A phenylalanine in a loop is the most distinctive residue of this site on the target, a bacterial DUF4365 domain-containing protein. The site also takes in a strand isoleucine, several arginines and a glycine-rich stretch. The binder is a nanobody, and each mutant is made from the best design so far, called the incumbent. All structures and binding effects described here come from computation rather than measurement.

Target sequence: MTFRPKYETFEDLSKETIAIKKFISSFGEPVDFAKLPIQYKMDFCLIDNKTIKTFVEVKCRTNEKIAFSTYIISMSKVVVARSYSDFGVNCILLVQWTDQMGWVDLSSKEWDAKIGGRKDRGDWQDIEPVVHIPISEFNTVGEA

Starting nanobody: EVQLVESGGGLVQAGGSLRLSCVASGIDSDNRYAAWYRQPPGNERDWVATIEPRRIPYADSVKGRFTVSRDNAKNTLYLQMNSLEPEDTATYYCWDMSFEIWGQGTLVTVSS

Predicted complex (target, then binder):
């Protein structure tokens, strides 16, 4: 009998809630959060003194941070983040690796788009532009 | 469909060698980001090594004994394991970053 890794499921949504709570607790001040409607294309908003200035996308990985030199994310997510930044809302990517948590502001610099996604035999419909975010760009969470 | 299949596991005596393979289907392997992991019996899955376009980092416990390589024409990653120790006994898995998928695993048993 072989062990299979656990796929993303309803439990991944619970992991996201745990991650955002850890992130907020590191602020040292009370900040609330709420789940965003699916059409916003971001997971959560942060609520500080009745205002919303930040959206957060949460990703939970099954690898250690240092296992790879880069984090790969869909270019469409970065475009959405920049659109919100133009509106005055910062967009944070929060990653929970198996050994640590880190974040990066998706709108804070220009990222190069690269070819990504997957390709079925002879079918290019699954090609998706991606952005490679160097691991060194992430700020560590939880060092208080 | 996107799929990873490991093979090459088996029983080997301490000091021996094995070569594991991970064949990918439905994935274009150019500029691939992938990794080898292992799960010892009764324990959590541990990172072993990563292959990236420009670097191949290894876990400290396997440096100098294990080597990762690839054959892009066959869409295959390899893990050459030398100087095997009983502590290397585990089910070995490959993982692909772009699709976030695991293979089914191949069992390696190292006897004293």
């Amino acid at each position: 009998m072989t062990f299979r890794p656990k796929y993303e499921t309803f439990e991944d949504l619970s992991k996201e809630t745990i991650a955002i709570k850890k992130f907020i607790s590191s602020f040292g001040e009370p900040v609330d959060f709420a789940k965003l409607p699916i059409q916003y294309k971001m997971d959560f908003c942060l609520i500080d003194n009745k205002t919303i200035k930040t959206f957060v996308e949460v990703k939970c990985r099954t690898n250690e941070k240092i296992a790879f030199s880069t984090y790969i994310i869909s270019m469409s997510k970065v475009v959405v983040a920049r659109s919100y930044s133009d509106f005055g809302v910062n967009c944070i990517l929060l990653v929970q690796w198996t050994d640590q948590m880190g974040w990066v502001d998706l709108s804070s610099k220009e990222w190069d788009a690269k070819i990504g996604g997957r390709k079925d035999r002879g079918d290019w419909q699954d090609i998706e532009p991606v952005v490679h975010i160097p691991i060194s760009e992430f700020n560590t969470v939880g060092e208080a | 469909e996107v799929q990873l299949v490991e093979s090459g596991g088996g029983l080997v005596q301490a000091g021996g060698s094995l070569r594991l393979s991970c064949v990918a289907s439905g994935i274009d392997s150019d500029n691939r980001y992938a990794a080898w992991y292992r799960q010892p019996p009764g324990n959590e899955r541990d990172w072993v090594a990563t292959i990236e376009p420009r670097r191949i980092p290894y876990a400290d416990s396997v440096k100098g004994r294990f080597t990762v390589s690839r054959d892009n024409a066959k869409n295959t990653l390899y893990l050459q394991m030398n100087s095997l120790e009983p502590e290397d006994t585990a089910t070995y898995y490959c993982w692909d970053m772009s699709f976030e998928i695991w293979g089914q695993g191949t069992l390696v048993t190292v006897s004293s």

At the outset, binder Tyr33, Ala35, Thr50, Glu52, Trp95 and Met97 surround that phenylalanine, target Phe68. Binder Glu100 forms a salt bridge with target Arg61.

## Mutant 1

Methionine in place of Ala34 in CDR1, with glutamate in place of Ser98 in CDR3, is computed to be favorable. Ser98 only grazes target Ile72, whereas Glu98 lies against target Ile72, Gly116 and Val130 and hydrogen-bonds to the Gly117 backbone, despite the like charge of target Glu128 nearby. Position 34 stays at the edge of target Phe68. The pose shifts, adding a hydrogen bond from binder Arg55 to the target Ile66 backbone. Glutamate's longer reach is a plausible cause, though the two effects cannot be separated. Both replacements are kept.

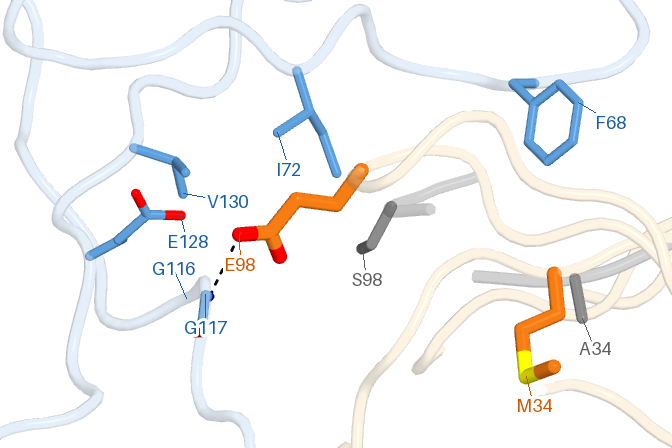
Glutamate in place of Ser98 and methionine in place of Ala34, with old side chains gray, new ones orange and target residues, including Phe68, Ile72 and Gly117, blue. The close-ups each come from a single predicted structure, whose polar contacts are dashed; only those that persist from model to model count as bonds in the text.

## Mutant 2

Predicted affinity decreases with lysine in place of Arg55 in CDR2. The hydrogen bond to the target Ile66 backbone disappears, and lysine merely brushes target Ser69. Since the charge is conserved, arginine's length and guanidinium group probably matter. Arg55 stays.

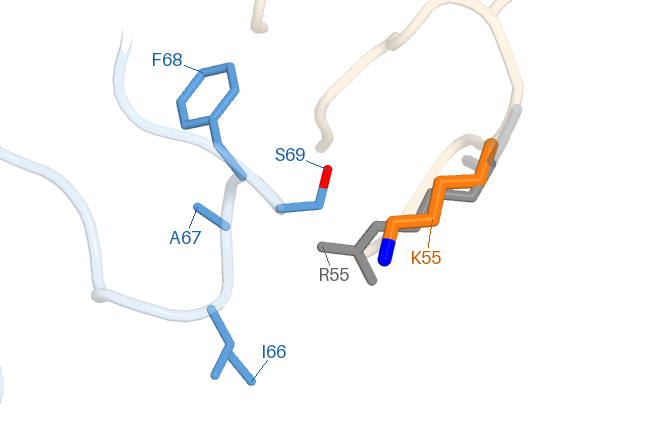
Lysine in place of Arg55, beside target Ile66 to Ser69.

## Mutant 3

With asparagine in place of Met34 and aspartate in place of Glu100 in CDR3, the mutant comes out behind in the prediction and is dropped. The shorter aspartate might struggle to keep Glu100's salt bridge to target Arg61, but the complex is too uncertain to show this or to implicate either replacement.

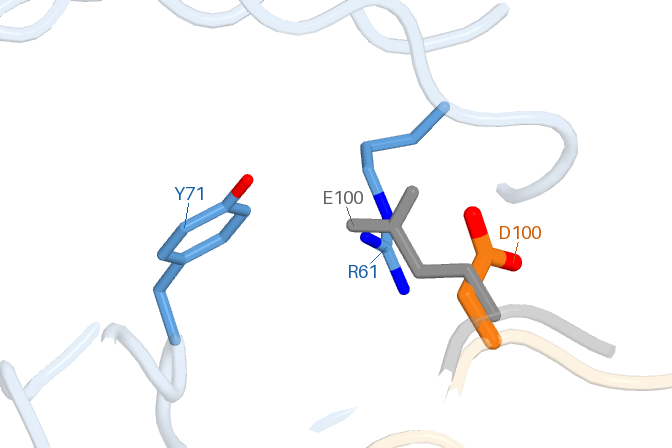
Aspartate in place of Glu100, with target Arg61 and Tyr71.

## Mutant 4

Glutamate in place of Met97 and leucine in place of Phe99, both in CDR3, increase predicted affinity. Glu97 retains methionine's contacts with target Phe68 and Ile72, gives up Thr70 and Tyr71, and takes over the salt bridge to target Arg61 from binder Glu100. Leu99 finds no stable partner, unlike Phe99 on target Gly117, while binder Ile27 now meets target Arg118. Position 97 may profit from combining packing with charge pairing, although neither replacement is tested alone. This mutant becomes the incumbent.

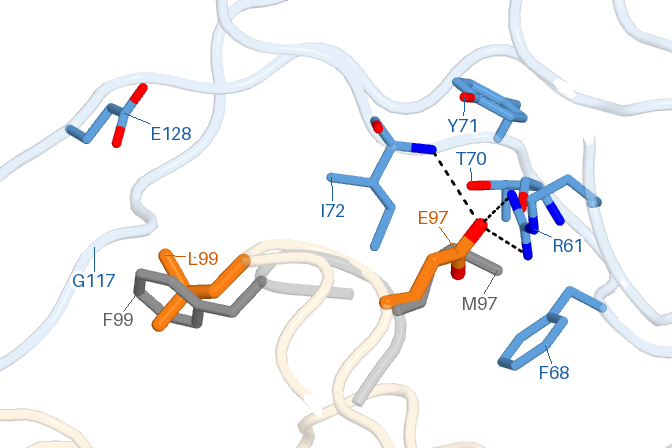
Glutamate in place of Met97 and leucine in place of Phe99, with target Arg61, Phe68, Ile72 and Gly117.

## Mutant 5

Leucine in place of Met34 is computed to be unfavorable. Methionine's marginal contact with target Phe68 goes, binder Tyr33 leaves target Thr70, and binder Glu52 and Arg55 lose their packing against target Ser69. The branched side chain may act indirectly, by displacing the binding loops. Met34 is retained.

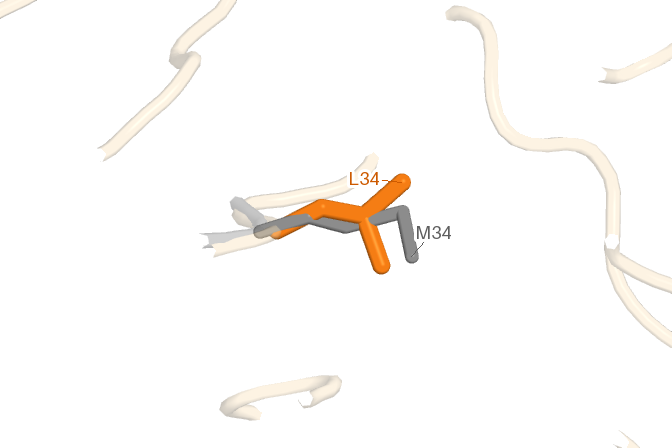
Leucine in place of Met34, with no target residue near enough to draw.

## Mutant 6

Lysine in place of Arg55, now tried on the newer incumbent, comes out behind in the prediction. Arginine bonds to the target Ile66 backbone and rests on Ser69; lysine keeps only a glancing contact with the latter. Binder Tyr33 also parts from target Thr70. The incumbent stands.

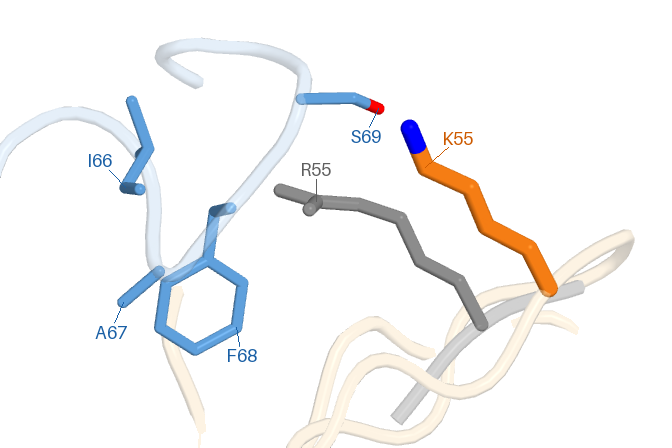
Lysine in place of Arg55, with target Ile66, Ala67, Phe68 and Ser69.

## Mutant 7

With histidine in place of Tyr33 in CDR1 and threonine in place of Arg55, predicted affinity decreases sharply. His33 still touches target Phe68 and Ile72 but misses Thr70 and His132, which tyrosine also covers. Thr55 holds none of arginine's contacts. Both side chains appear too short, though their shares of the loss are unknown, and neither is kept.

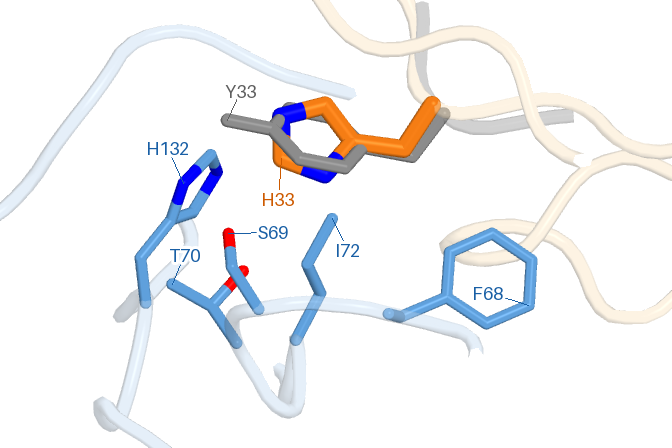
Histidine in place of Tyr33, with target Phe68, Thr70, Ile72 and His132.

## Mutant 8

Threonine in place of Gly26 in CDR1, paired with leucine in place of Glu98, is computed to be strongly unfavorable. In the incumbent, Gly26 and Glu98 hydrogen-bond to the target backbone at Lys119 and Gly117, respectively. Either bond could be disturbed, but no reliable binding mode emerges to settle the matter. The pair is discarded.

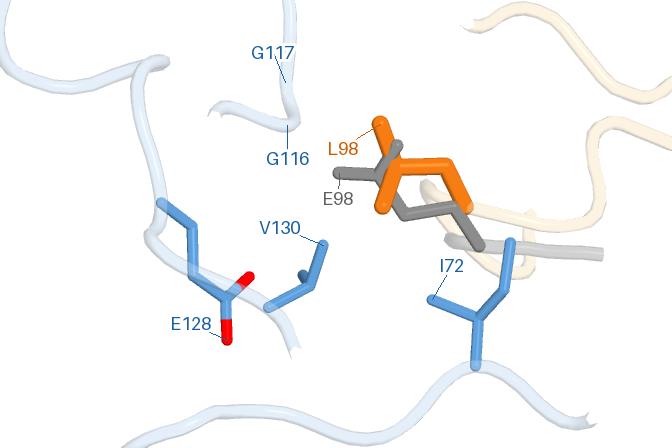
Leucine in place of Glu98, with target Ile72, Gly116, Gly117 and Val130.

## Mutant 9

Valine in place of Thr50 in CDR2 and phenylalanine in place of Glu98 come out far behind in the prediction and are set aside. Thr50 hydrogen-bonds to the target Ala67 backbone, and valine has a similar shape without the hydroxyl. Removing two polar groups may explain the result, though the mutant cannot be placed on the target with confidence.

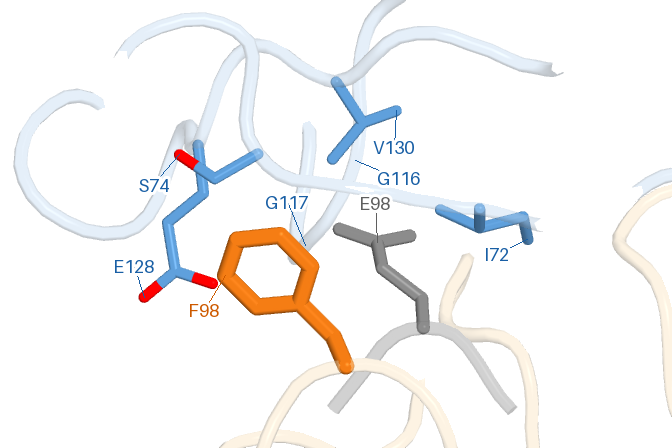
Phenylalanine in place of Glu98, with target Ile72, Gly117 and Val130.

## Mutant 10

Predicted affinity increases with lysine in place of Glu100. By now the glutamate only skims target Tyr71, so little is sacrificed. Lysine, however, sits near the like charge of target Arg61, and its own contacts do not explain the gain. Elsewhere, binder Asp28 takes over from Gly26 the backbone pairing with target Lys119, Gly26 bonds to target Arg118, and binder Trp95 leaves target Arg61 and Phe68. The benefit may lie in this resettling of CDR1. Lys100 is carried forward.

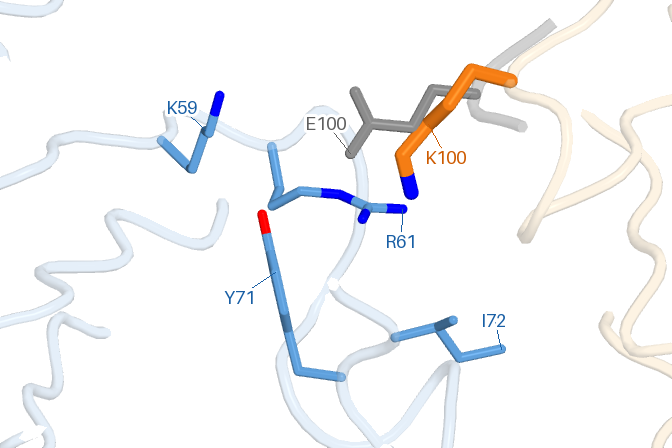
Lysine in place of Glu100, with target Lys59, Arg61 and Tyr71.

## Mutant 11

On this incumbent, lysine in place of Arg55 is computed to be unfavorable once more. Arginine here bonds to the target backbone at both Ile66 and Phe68, a job suited to its forked, multi-donor tip. Lysine makes neither bond, and binder Pro57 loses target Ala67. Arginine remains.

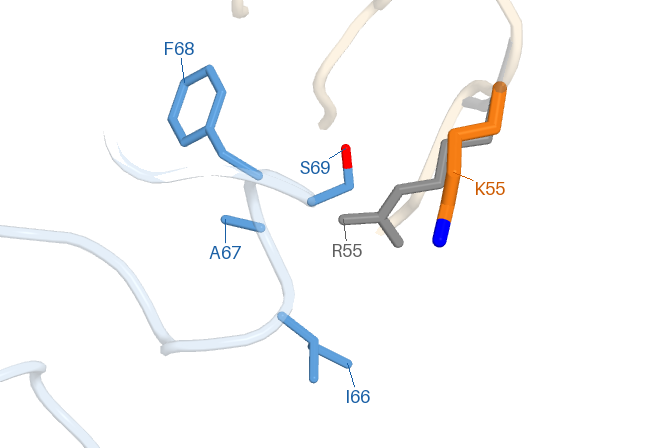
Lysine in place of Arg55, alongside target Ile66, Phe68 and Ser69.

## Mutant 12

Leucine in place of Asp28 in CDR1 greatly decreases predicted affinity and is rejected. Besides pairing with target Lys119, Asp28 hydrogen-bonds to the target backbone at Arg121 and Gly122. Leucine makes no lasting contact, and binder Gly26 loses its bond to target Arg118. A small hydrogen-bond acceptor seems to suit this loop, even with target Asp120 close by.

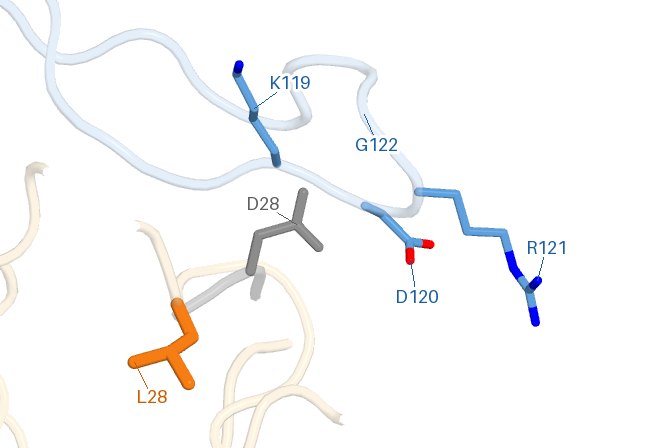
Leucine in place of Asp28, with target Lys119 to Gly122.

## Mutant 13

Tryptophan in place of Glu97 comes out far behind in the prediction. The bulky, neutral ring cannot reproduce the salt bridge to target Arg61 and may crowd target Phe68, but without a dependable pose this remains an inference. Glu97 stays.

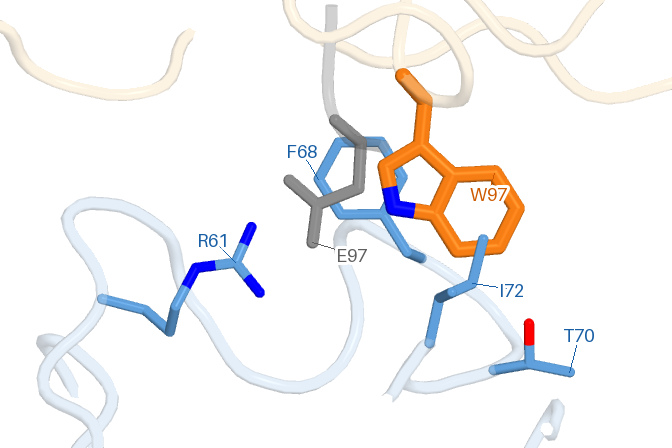
Tryptophan in place of Glu97, with target Arg61, Phe68 and Ile72.

## Mutant 14

Tryptophan in place of Pro57 in CDR2, with tyrosine in place of Glu98, is computed to be highly unfavorable. Trp57 extends proline's contact with target Ala67 to Ile66 and Phe68, and bonds to the Ile66 backbone as binder Arg55 loses that bond. Tyr98 trades the hydrogen bond to target Gly117 for one to His132, and binder Gly26 loses its bond to target Arg118. The new contacts apparently fail to repay those displaced, and the incumbent is unchanged.

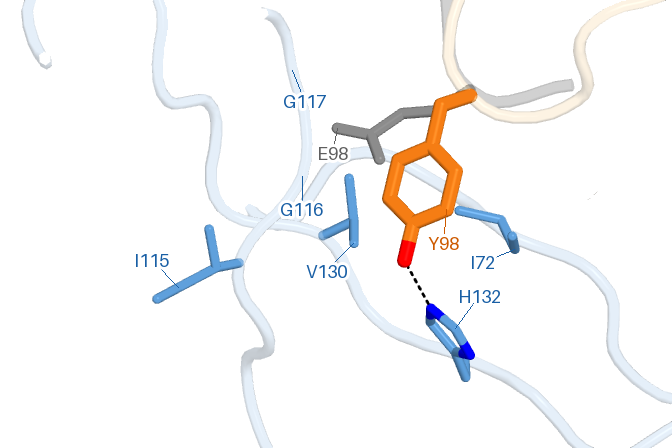
Tyrosine in place of Glu98, with target Ile72, Gly117, Val130 and His132.

## Mutant 15

With aspartate in place of Gly26 and threonine in place of Asp28, predicted affinity decreases. The original pair engages the target from Arg118 to Gly122, whereas neither new residue holds a contact. An acid at position 26 thus seems no substitute for one at 28, and both replacements are dropped.

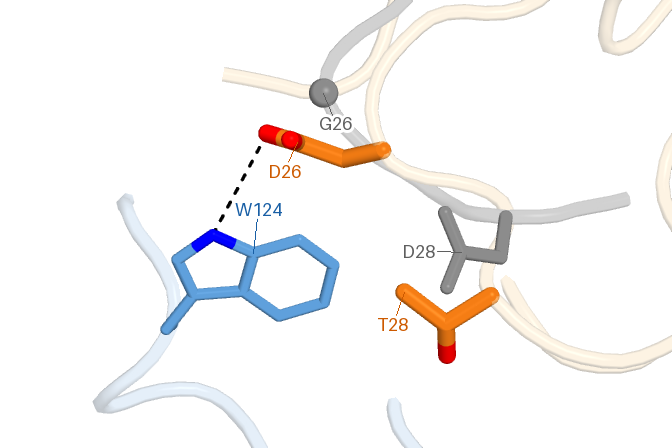
Aspartate in place of Gly26 and threonine in place of Asp28, with target Trp124 and the old binder overlaid on the new pose.

## Mutant 16

Leucine in place of Gly26 and tyrosine in place of Glu98 leave the mutant far behind in the prediction. Leu26 leans on target Arg118 without glycine's hydrogen bond, and binder Asp28 loses its backbone pairing with target Lys119. Tyr98 covers target Ile72, Gly116 and Val130 but lacks the bond to Gly117. Packing again appears a poor exchange for these hydrogen bonds. Neither replacement is adopted.

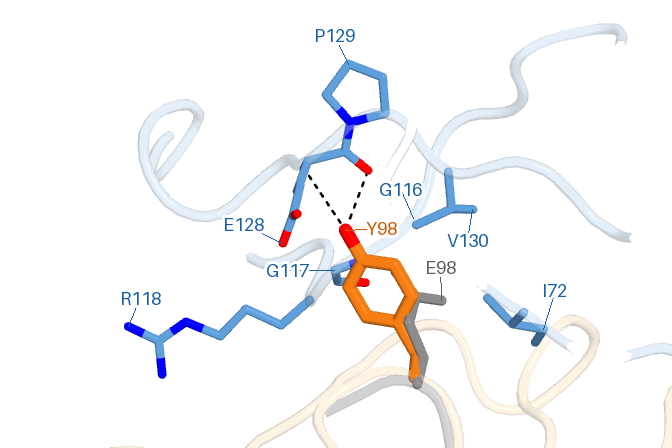
Tyrosine in place of Glu98, with target Ile72, Gly116, Arg118 and Val130.

## The final design and the site's preferences

Mutant 10 is the best design overall, differing from the start by Met34, Glu97, Glu98, Leu99 and Lys100. It comes out far ahead of the starting nanobody in the prediction, with an interface modelled at moderate confidence.

Final nanobody: EVQLVESGGGLVQAGGSLRLSCVASGIDSDNRYMAWYRQPPGNERDWVATIEPRRIPYADSVKGRFTVSRDNAKNTLYLQMNSLEPEDTATYYCWDEELKIWGQGTLVTVSS

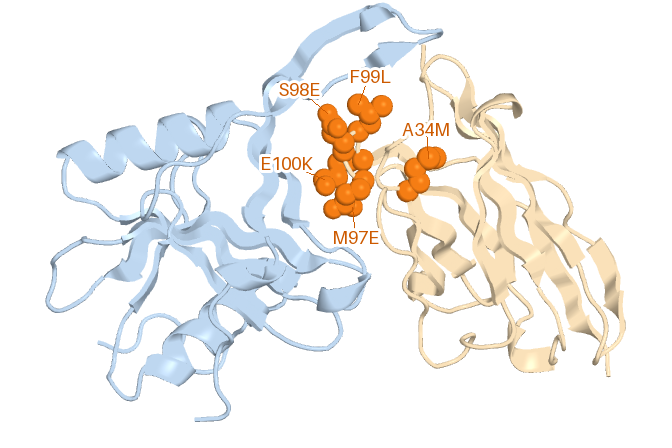
The final complex, with the target pale blue, the binder pale orange and side chains that differ from the start as orange spheres.

The predictions favor a binder that covers target Phe68 and Ile72 while hydrogen-bonding to the target backbone around them. Binder Tyr33 supplies broad aromatic cover, and Thr50, Glu52 and Arg55 engage the target backbone from Ile66 to Ser69. Binder Glu97 pairs with target Arg61, while Gly26, Asp28 and Glu98 hold the target stretch from Gly116 to Gly122.

Single replacements support aspartate over leucine at binder position 28, methionine over leucine at 34, arginine over lysine at 55, glutamate over tryptophan at 97 and lysine over glutamate at 100. Support for Gly26, Tyr33, Thr50 and Glu98 comes only from paired replacements, although every mutant that replaces Glu98 is computed to fall far behind. The predictions argue against shortening binder residue 55, and against putting hydrophobic or aromatic bulk at 26, 28, 97 or 98, where it risks a hydrogen bond or salt bridge.